# Mutating a nanobody against a cyanobacterial DUF2294 protein

The target, a DUF2294 family protein from Cyanobacteriota: MTLSNPDLFNLERQIARTIQDFYDRLLGVSQSQVSCHLSNQILTIVIENSISIPEKLTLTSRESNAVLRWRSQLETAIQSQIRSAIEAKLKVPVLDVLIDTNLQAQRTGLILILESIPTALTNPT

The starting nanobody: QVQLQESGGGLVQAGGSLRLSCAASGSSVSKYLSTWYRQAPGKQREWVATMSPAGITAYASSVEGRFTLSRDNAKNTVYLQMNSLKPEDTAVYYCNLRRGSDDYWGQGTQVTVSS

Co-folded model of the target and the binder:
């Protein structure tokens, strides 16, 4: 069991704010809620309320395919930026960024696979 | 506090073109999700086109290939270029800038396409 300590908790909150700011800028939202959990080499991120108003308005129409394509293009375009931001924060290379969005639930999930355990987690103090 | 001024609407014959403008003051348009909606009499407002702050665009199927969304950051203005206009494009067009709880609307500009 990995228990949060003050340093891990603060790091997770810094990551969550970084991701929130990134999504706010890309999607024009600011009411997203981001939670994240870092355990060993796996960073799990959940973003609630992660979709834009145009996406909400078109969810049940024939225009939803256009919105899904737009969302996929956005997520593909941002993977390298997300990777770079997390690498800067954790000081460890990111091997993979996996992103998926459930538009109906207005929720986005990210799983980042790290090359090694971040040194912030390995410090004994 | 952002204020939007829409312009470029008017009367045009089918097959013609118009360019709508949405000039913003009080903040940079590039910070916002930029969306055009339209509303014909007796109908609900419908989505036309959206551009992300990063500049990635999407269009409703009824306008794709005919309308182009763009912006000029130096003029702080978002544009909707409308080509090959059809009578069914007749509507009031609204510009919307949104960032989280910030939600700004223009007053709308009328586009009328005659046969």
């Amino acid at each position: 069991m990995t228990l949060s300590n003050p340093d891990l908790f603060n790091l997770e909150r810094q990551i969550a704010r970084t991701i929130q700011d990134f999504y706010d800028r890309l999607l024009g939202v600011s009411q997203s809620q981001v939670s994240c959990h870092l355990s060993n080499q796996i960073l799990t991120i959940v973003i609630e309320n992660s979709i834009s108003i145009p996406e909400k308005l078109t969810l049940t129409s024939r225009e939803s395919n256009a919105v899904l394509r737009w969302r996929s293009q956005l997520e593909t375009a941002i993977q390298s930026q997300i990777r770079s931001a997390i690498e800067a924060k954790l000081k460890v290379p990111v091997l993979d960024v996996l992103i998926d969005t459930n538009l109906q639930a207005q929720r986005t999930g990210l799983i980042l696979i790290l090359e090694s355990i971040p040194t912030a987690l390995t410090n004994p103090t | 506090q952002v204020q939007l001024q829409e312009s470029g609407g008017g009367l045009v014959q089918a097959g013609g073109s118009l360019r709508l403008s949405c000039a913003a003051s009080g903040s940079s348009v590039s910070k916002y999700l930029s969306t055009w909606y339209r509303q014909a009499p007796g109908k609900q407002r419908e989505w036309v086109a959206t551009m992300s702050p990063a500049g990635i665009t999407a269009y409703a199927s009824s306008v794709e290939g005919r309308f182009t969304l763009s912006r000029d950051n130096a003029k702080n203005t978002v544009y909707l270029q409308m080509n090959s206009l059809k009578p069914e494009d007749t509507a009031v067009y609204y510009c919307n800038l949104r960032r989280g709880s910030d939600d700004y609307w223009g007053q709308g500009t009328q586009v009328t396409v005659s046969s």

The site was largely helical. Target Pro54 and Trp70 lay against binder Leu33 and Thr50, with binder Thr35 also on the proline. CDR2 reached target Arg25, Gln73 and Leu74, CDR3 met the target loop at Gly28, and the framework touched target Leu57, Thr58 and Glu63. Numbering is sequential along each chain, without an antibody scheme.

Every structure and effect described here was computed, and none was measured. Each variant was made by mutating the reference, the best binder up to that point.

## 1. Positions 58, 99 and 101

Under alanine 58 to glycine, arginine 99 to glutamate and serine 101 to asparagine, predicted binding was better, and this variant became the reference. Binder Asn101 hydrogen-bonded to target Ser30, Gly58 largely withdrew from target Trp70, and Glu99 found no lasting partner. Binder Ile56 traded packing on target Trp70 for Ala77, while the framework gained contacts with target Ala66 and Glu63. No single mutation could be credited.

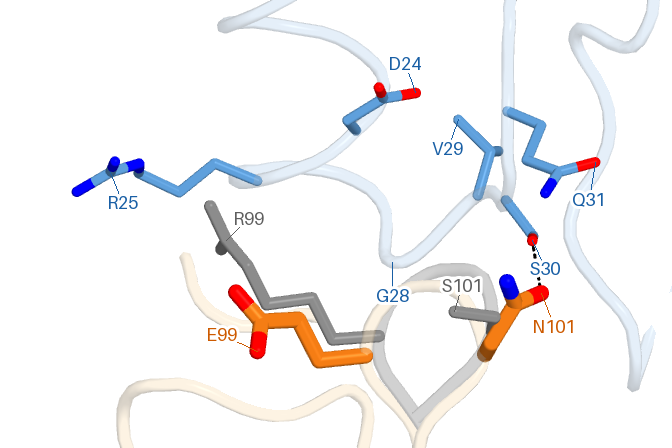
Arginine 99 to glutamate and serine 101 to asparagine near target Arg25, Gly28 and Ser30, with old side chains gray, new ones orange and target residues blue. Only one of the repeated predictions is pictured each time, with dashes for its possible hydrogen bonds; only those that persist from model to model count as bonds in the text.

## 2. Positions 53 and 100

With proline 53 to isoleucine and glycine 100 to histidine, the modelled interaction gained strength, and both were carried forward. Binder Pro53 had rested on target Leu26, whereas Ile53 lay against target Arg25, whose long stem offers a nonpolar surface. Binder His100 made a backbone-to-backbone hydrogen bond with target Gly28, which the reference lacked. Either change could have helped.

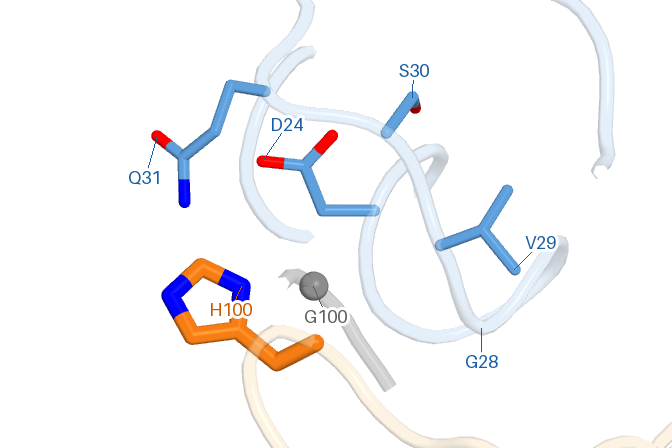
Glycine 100 to histidine beside target Gly28, Val29 and Ser30.

## 3. Positions 50 and 100

Taken together, threonine 50 to tyrosine and histidine 100 to arginine appeared to disfavor binding strongly in the prediction. The variant could not be placed reliably on the target. Binder Thr50 had fitted against target Pro54 and Trp70, where a ring may have been too large, but this pair could not separate the two effects.

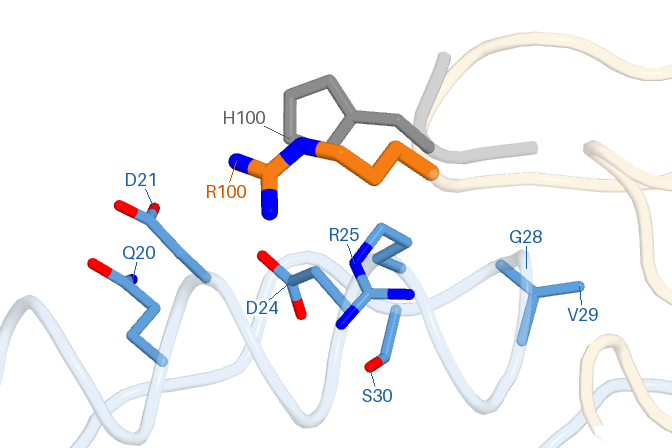
Histidine 100 to arginine, laid onto the earlier design's pose, near target Asp21, Asp24 and Gly28.

## 4. Positions 33, 56 and 99

For predicted binding, leucine 33 to isoleucine, isoleucine 56 to valine and glutamate 99 to aspartate were highly detrimental. Binder Ile33 kept target Leu27 but lost Pro54 and Trp70, and the shorter Val56 no longer reached target Ala77. Binder Thr35 and Ile53 also lost packing, while position 99 still only grazed target Gly28. Thinner nonpolar contact was a plausible cause.

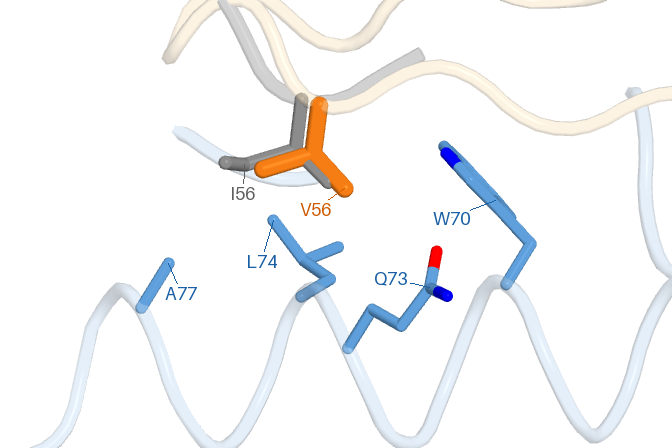
Isoleucine 56 to valine beside target Trp70, Gln73, Leu74 and Ala77.

## 5. Position 50

The binder bearing threonine 50 to phenylalanine was predicted to stick far worse than the reference. No dependable complex emerged. This lone mutation suggested that the space beside target Pro54 and Trp70 could not take an aromatic ring, needed the threonine hydroxyl, or both.

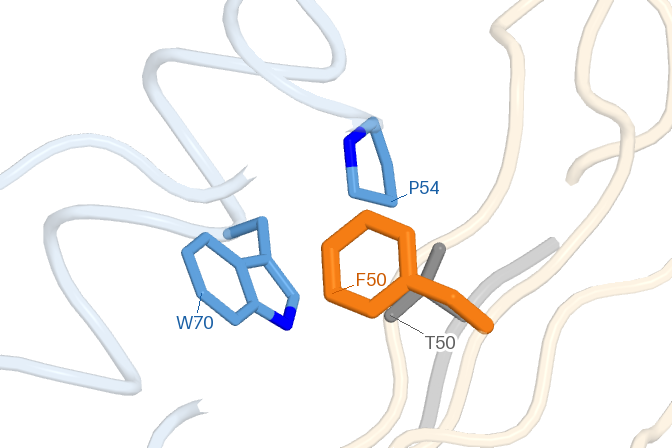
Threonine 50 to phenylalanine beside target Pro54 and Trp70.

## 6. Positions 50, 53 and 101

The mutant with threonine 50 to tyrosine, isoleucine 53 to methionine and asparagine 101 to leucine looked like a long step backward in the model. Its position on the target was uncertain. Another ring at binder position 50 could have sufficed to explain this, so little was learned about the other two mutations.

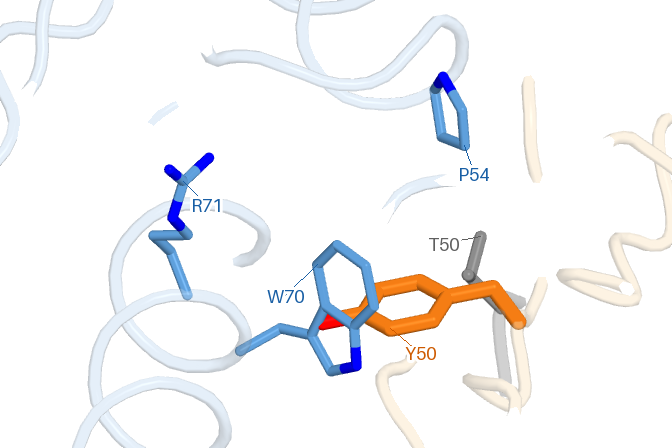
Threonine 50 to tyrosine, laid onto the earlier design's pose, near target Pro54, Trp70 and Arg71.

## 7. Positions 33 and 57

Under leucine 33 to glycine and threonine 57 to isoleucine, computed binding was much worse. No convincing arrangement was found. Binder Leu33 had bridged target Leu27, Pro54 and Trp70, whereas Thr57 had only skimmed the surface, making the missing leucine side chain the likelier cause.

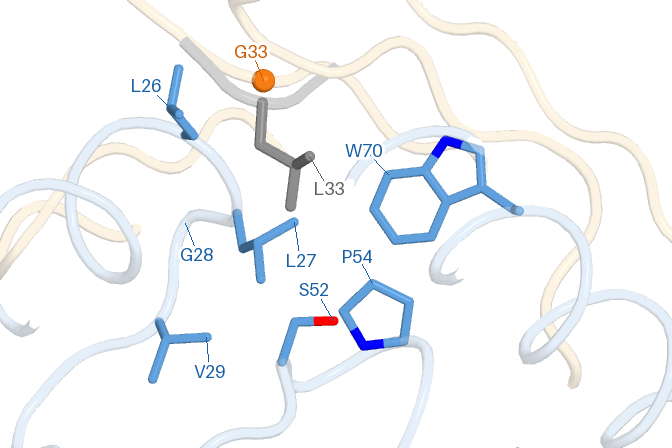
Leucine 33 to glycine among target Leu27, Pro54 and Trp70.

## 8. Positions 33 and 56

With leucine 33 to isoleucine and isoleucine 56 to tyrosine, the predicted interaction lost much of its strength. The binder had no well-defined placement. Isoleucine branches closer to the backbone than leucine, which may have spoiled the fit at position 33, and tyrosine may have crowded target Gln73, Leu74 and Ala77.

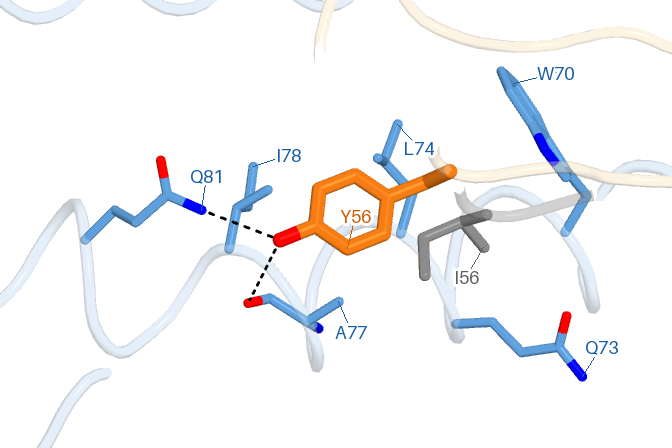
Isoleucine 56 to tyrosine near target Gln73, Leu74 and Ala77.

## 9. Positions 50 and 56

In combination, threonine 50 to valine and isoleucine 56 to aspartate appeared very unfavorable for modelled binding. The complex was again unresolved. Valine kept the shape of binder Thr50 but lacked its hydroxyl, while aspartate brought a charge to the nonpolar patch at target Leu74 and Ala77. Either could have been responsible.

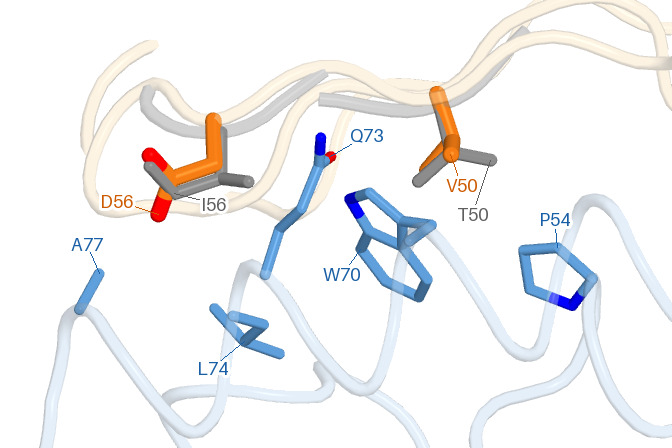
Isoleucine 56 to aspartate and threonine 50 to valine, laid onto the earlier design's pose, near target Pro54, Trp70 and Leu74.

## 10. Positions 100 and 101

As far as predicted binding went, histidine 100 to arginine and asparagine 101 to serine were beneficial, giving a new reference. Binder Arg100 exchanged the backbone bond to target Gly28 for salt bridges with target Asp21 and Asp24, despite the like charge of target Arg25 nearby. Position 101 made only glancing contact before and after, so the salt bridges probably drove the gain. The arginine had also been in variant 3, which pointed to Tyr50 as the problem there.

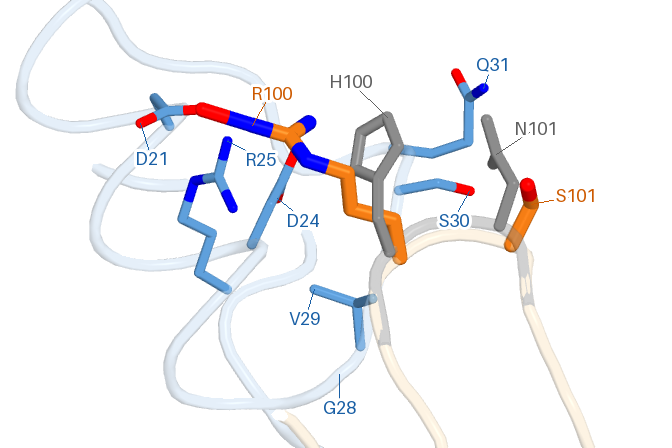
Histidine 100 to arginine and asparagine 101 to serine near target Asp21, Asp24, Arg25 and Ser30.

## 11. Positions 52, 56 and 100

The binder bearing serine 52 to leucine, isoleucine 56 to leucine and arginine 100 to tyrosine was expected to stick far worse than the reference. It could not be docked with confidence. Tyrosine had no charge to pair with the target aspartates, and the two leucines may have disturbed CDR2 near target Trp70 and Leu74.

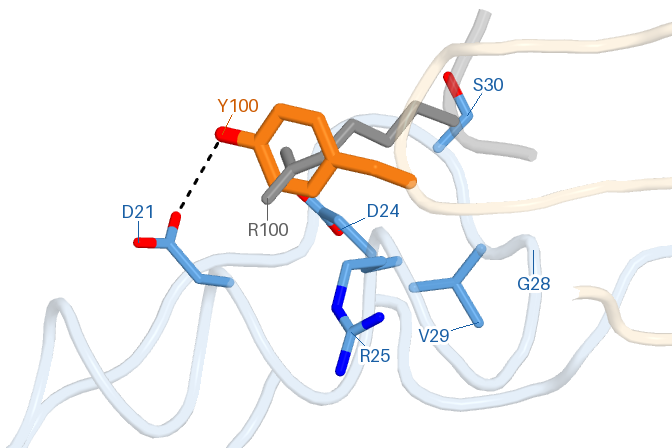
Arginine 100 to tyrosine near target Asp21, Asp24 and Arg25.

## 12. Position 59

The tyrosine 59 to histidine mutant looked like a wash in the prediction, and the reference stayed. Both rings merely brushed target Ala66. A salt bridge from binder Glu64 to target Arg69 disappeared without evident cost, suggesting that it contributed little.

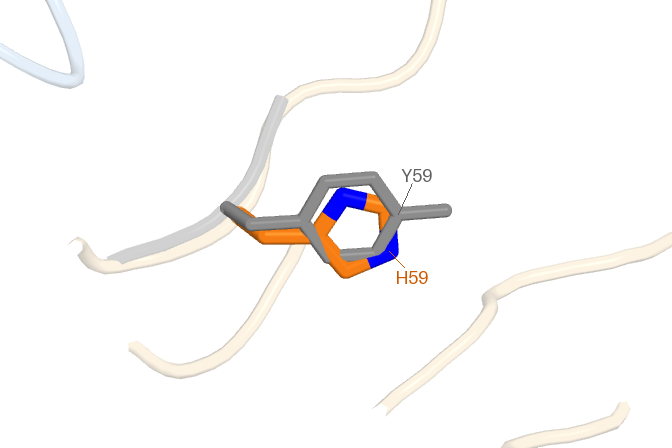
Tyrosine 59 to histidine, with no target residue close enough to be drawn.

## 13. Positions 52 and 100

Under serine 52 to alanine and arginine 100 to glycine, predicted binding was worse. Binder Ala52 made the same faint contacts as serine. Gly100 recovered the backbone bond to target Gly28 but gave up both salt bridges, the likeliest cost, although binder Trp47 and Arg98 also lost some packing.

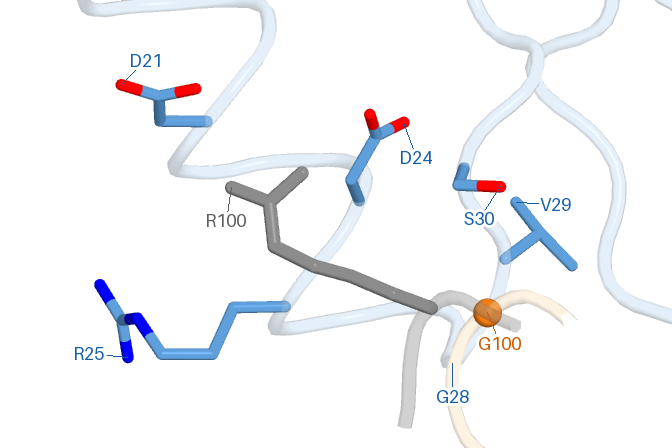
Arginine 100 to glycine near target Asp21, Asp24 and Gly28.

## 14. Position 54

With alanine 54 to isoleucine, the computed interaction gained strength, and the variant became the reference. Binder Ala54 had made no consistent contact, whereas isoleucine reached target Leu26 and Leu74. This mutation alone accounted for the gain, probably by covering the two nonpolar side chains.

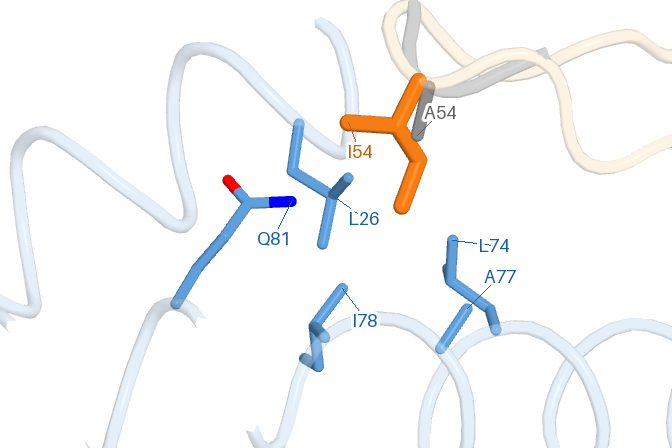
Alanine 54 to isoleucine beside target Leu26 and Leu74.

## 15. Positions 52, 58 and 98

As a set, serine 52 to methionine, glycine 58 to methionine and arginine 98 to tyrosine appeared to weaken predicted binding greatly. The binder shifted, with Met52 meeting target Leu27 and Met58 meeting target Pro54, Glu55 and Trp70. Binder Leu33 lost target Pro54 and Trp70, Thr35 lost the proline too, and Tyr98 lacked the arginine's hydrogen bond to target Gly28. The added bulk seemed to displace the central contacts.

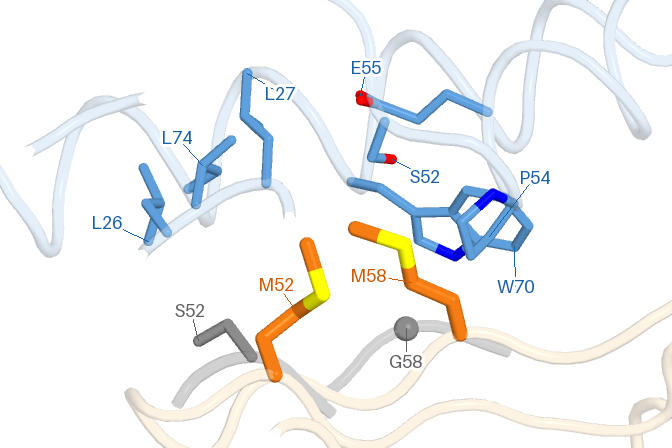
Glycine 58 to methionine and serine 52 to methionine near target Leu27, Pro54, Glu55 and Trp70.

## 16. Position 53

For modelled binding, isoleucine 53 to glutamine was neutral, and isoleucine was retained. Binder Gln53 still lay against target Leu26 and replaced packing on target Arg25 with a hydrogen bond to its backbone, apparently an even trade.

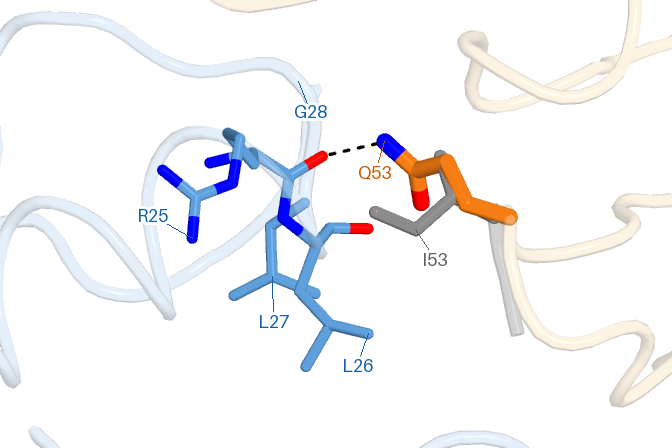
Isoleucine 53 to glutamine beside target Arg25 and Leu26.

## 17. Positions 35, 59 and 100

The binder bearing threonine 35 to valine, tyrosine 59 to aspartate and arginine 100 to lysine was predicted to stick worse than the reference. Binder Val35 kept target Pro54, and Asp59 remained peripheral. Lys100 formed a salt bridge with target Asp21 but only rested against Asp24, perhaps because its amine spans less than arginine's guanidinium. Binder Leu33 also lost target Pro54, and Glu64 its salt bridge, so the cause remained uncertain.

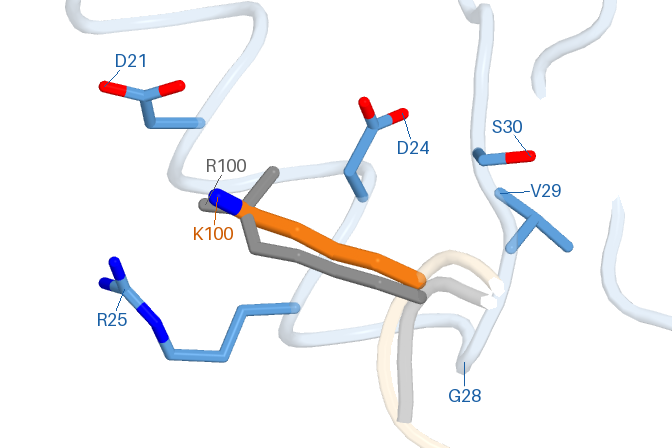
Arginine 100 to lysine near target Asp21, Asp24 and Arg25.

## 18. Positions 52, 59 and 101

The mutant with serine 52 to methionine, tyrosine 59 to glycine and serine 101 to glycine looked like a major setback in the prediction. Both glycines replaced residues with little contact. Binder Met52 pressed against target Leu26 and Trp70, while binder Leu33 and Thr35 lost their hold on target Pro54, and Leu33 on Trp70 too. The same losses in variant 15 implicated the methionine, though it was never tested alone.

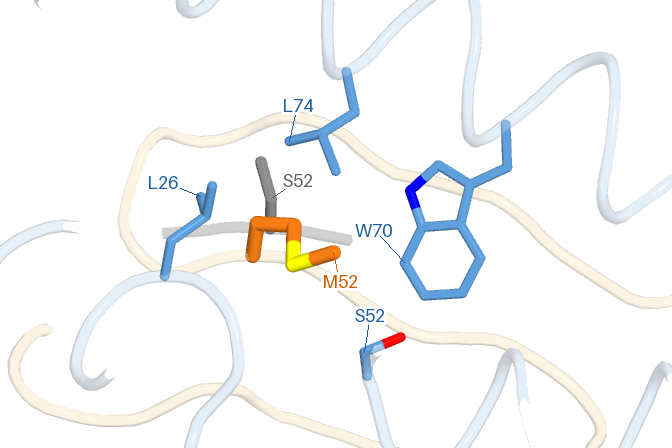
Serine 52 to methionine near target Leu26, Trp70 and Leu74.

## The resulting design

Variant 14 was the best overall, with a confidently modelled interface and far better predicted binding than the start. It carried proline 53 to isoleucine, alanine 54 to isoleucine, alanine 58 to glycine, arginine 99 to glutamate and glycine 100 to arginine. Position 101 had returned to serine.

Its sequence: QVQLQESGGGLVQAGGSLRLSCAASGSSVSKYLSTWYRQAPGKQREWVATMSIIGITGYASSVEGRFTLSRDNAKNTVYLQMNSLKPEDTAVYYCNLRERSDDYWGQGTQVTVSS

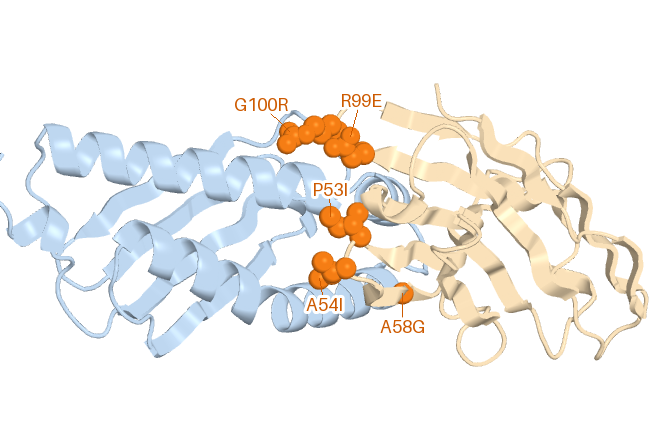
The whole final complex, with the target pale blue, the binder pale orange and side chains that differ from the start as orange spheres.

## What this target wants

The predictions favored a compact center, with binder Leu33, Thr35 and Thr50 around target Pro54 and Trp70. Beside it they favored branched nonpolar side chains: binder Ile54 on target Leu26 and Leu74, and Ile56 on target Gln73, Leu74 and Ala77. In CDR3 they favored Arg100, which paired with both target Asp21 and Asp24. Binder Arg98 at target Gly28 and the framework contacts of Tyr37, Trp47 and Ser61 completed the modelled interface, though none was probed alone.

Binder position 53 accepted isoleucine or glutamine, and position 59 tyrosine or histidine. The predictions argued most directly against an aromatic ring at binder position 50. On the evidence of combined mutations, they also disfavored bulk at position 52, replacing Leu33 or Ile56, and giving up the arginine at position 100.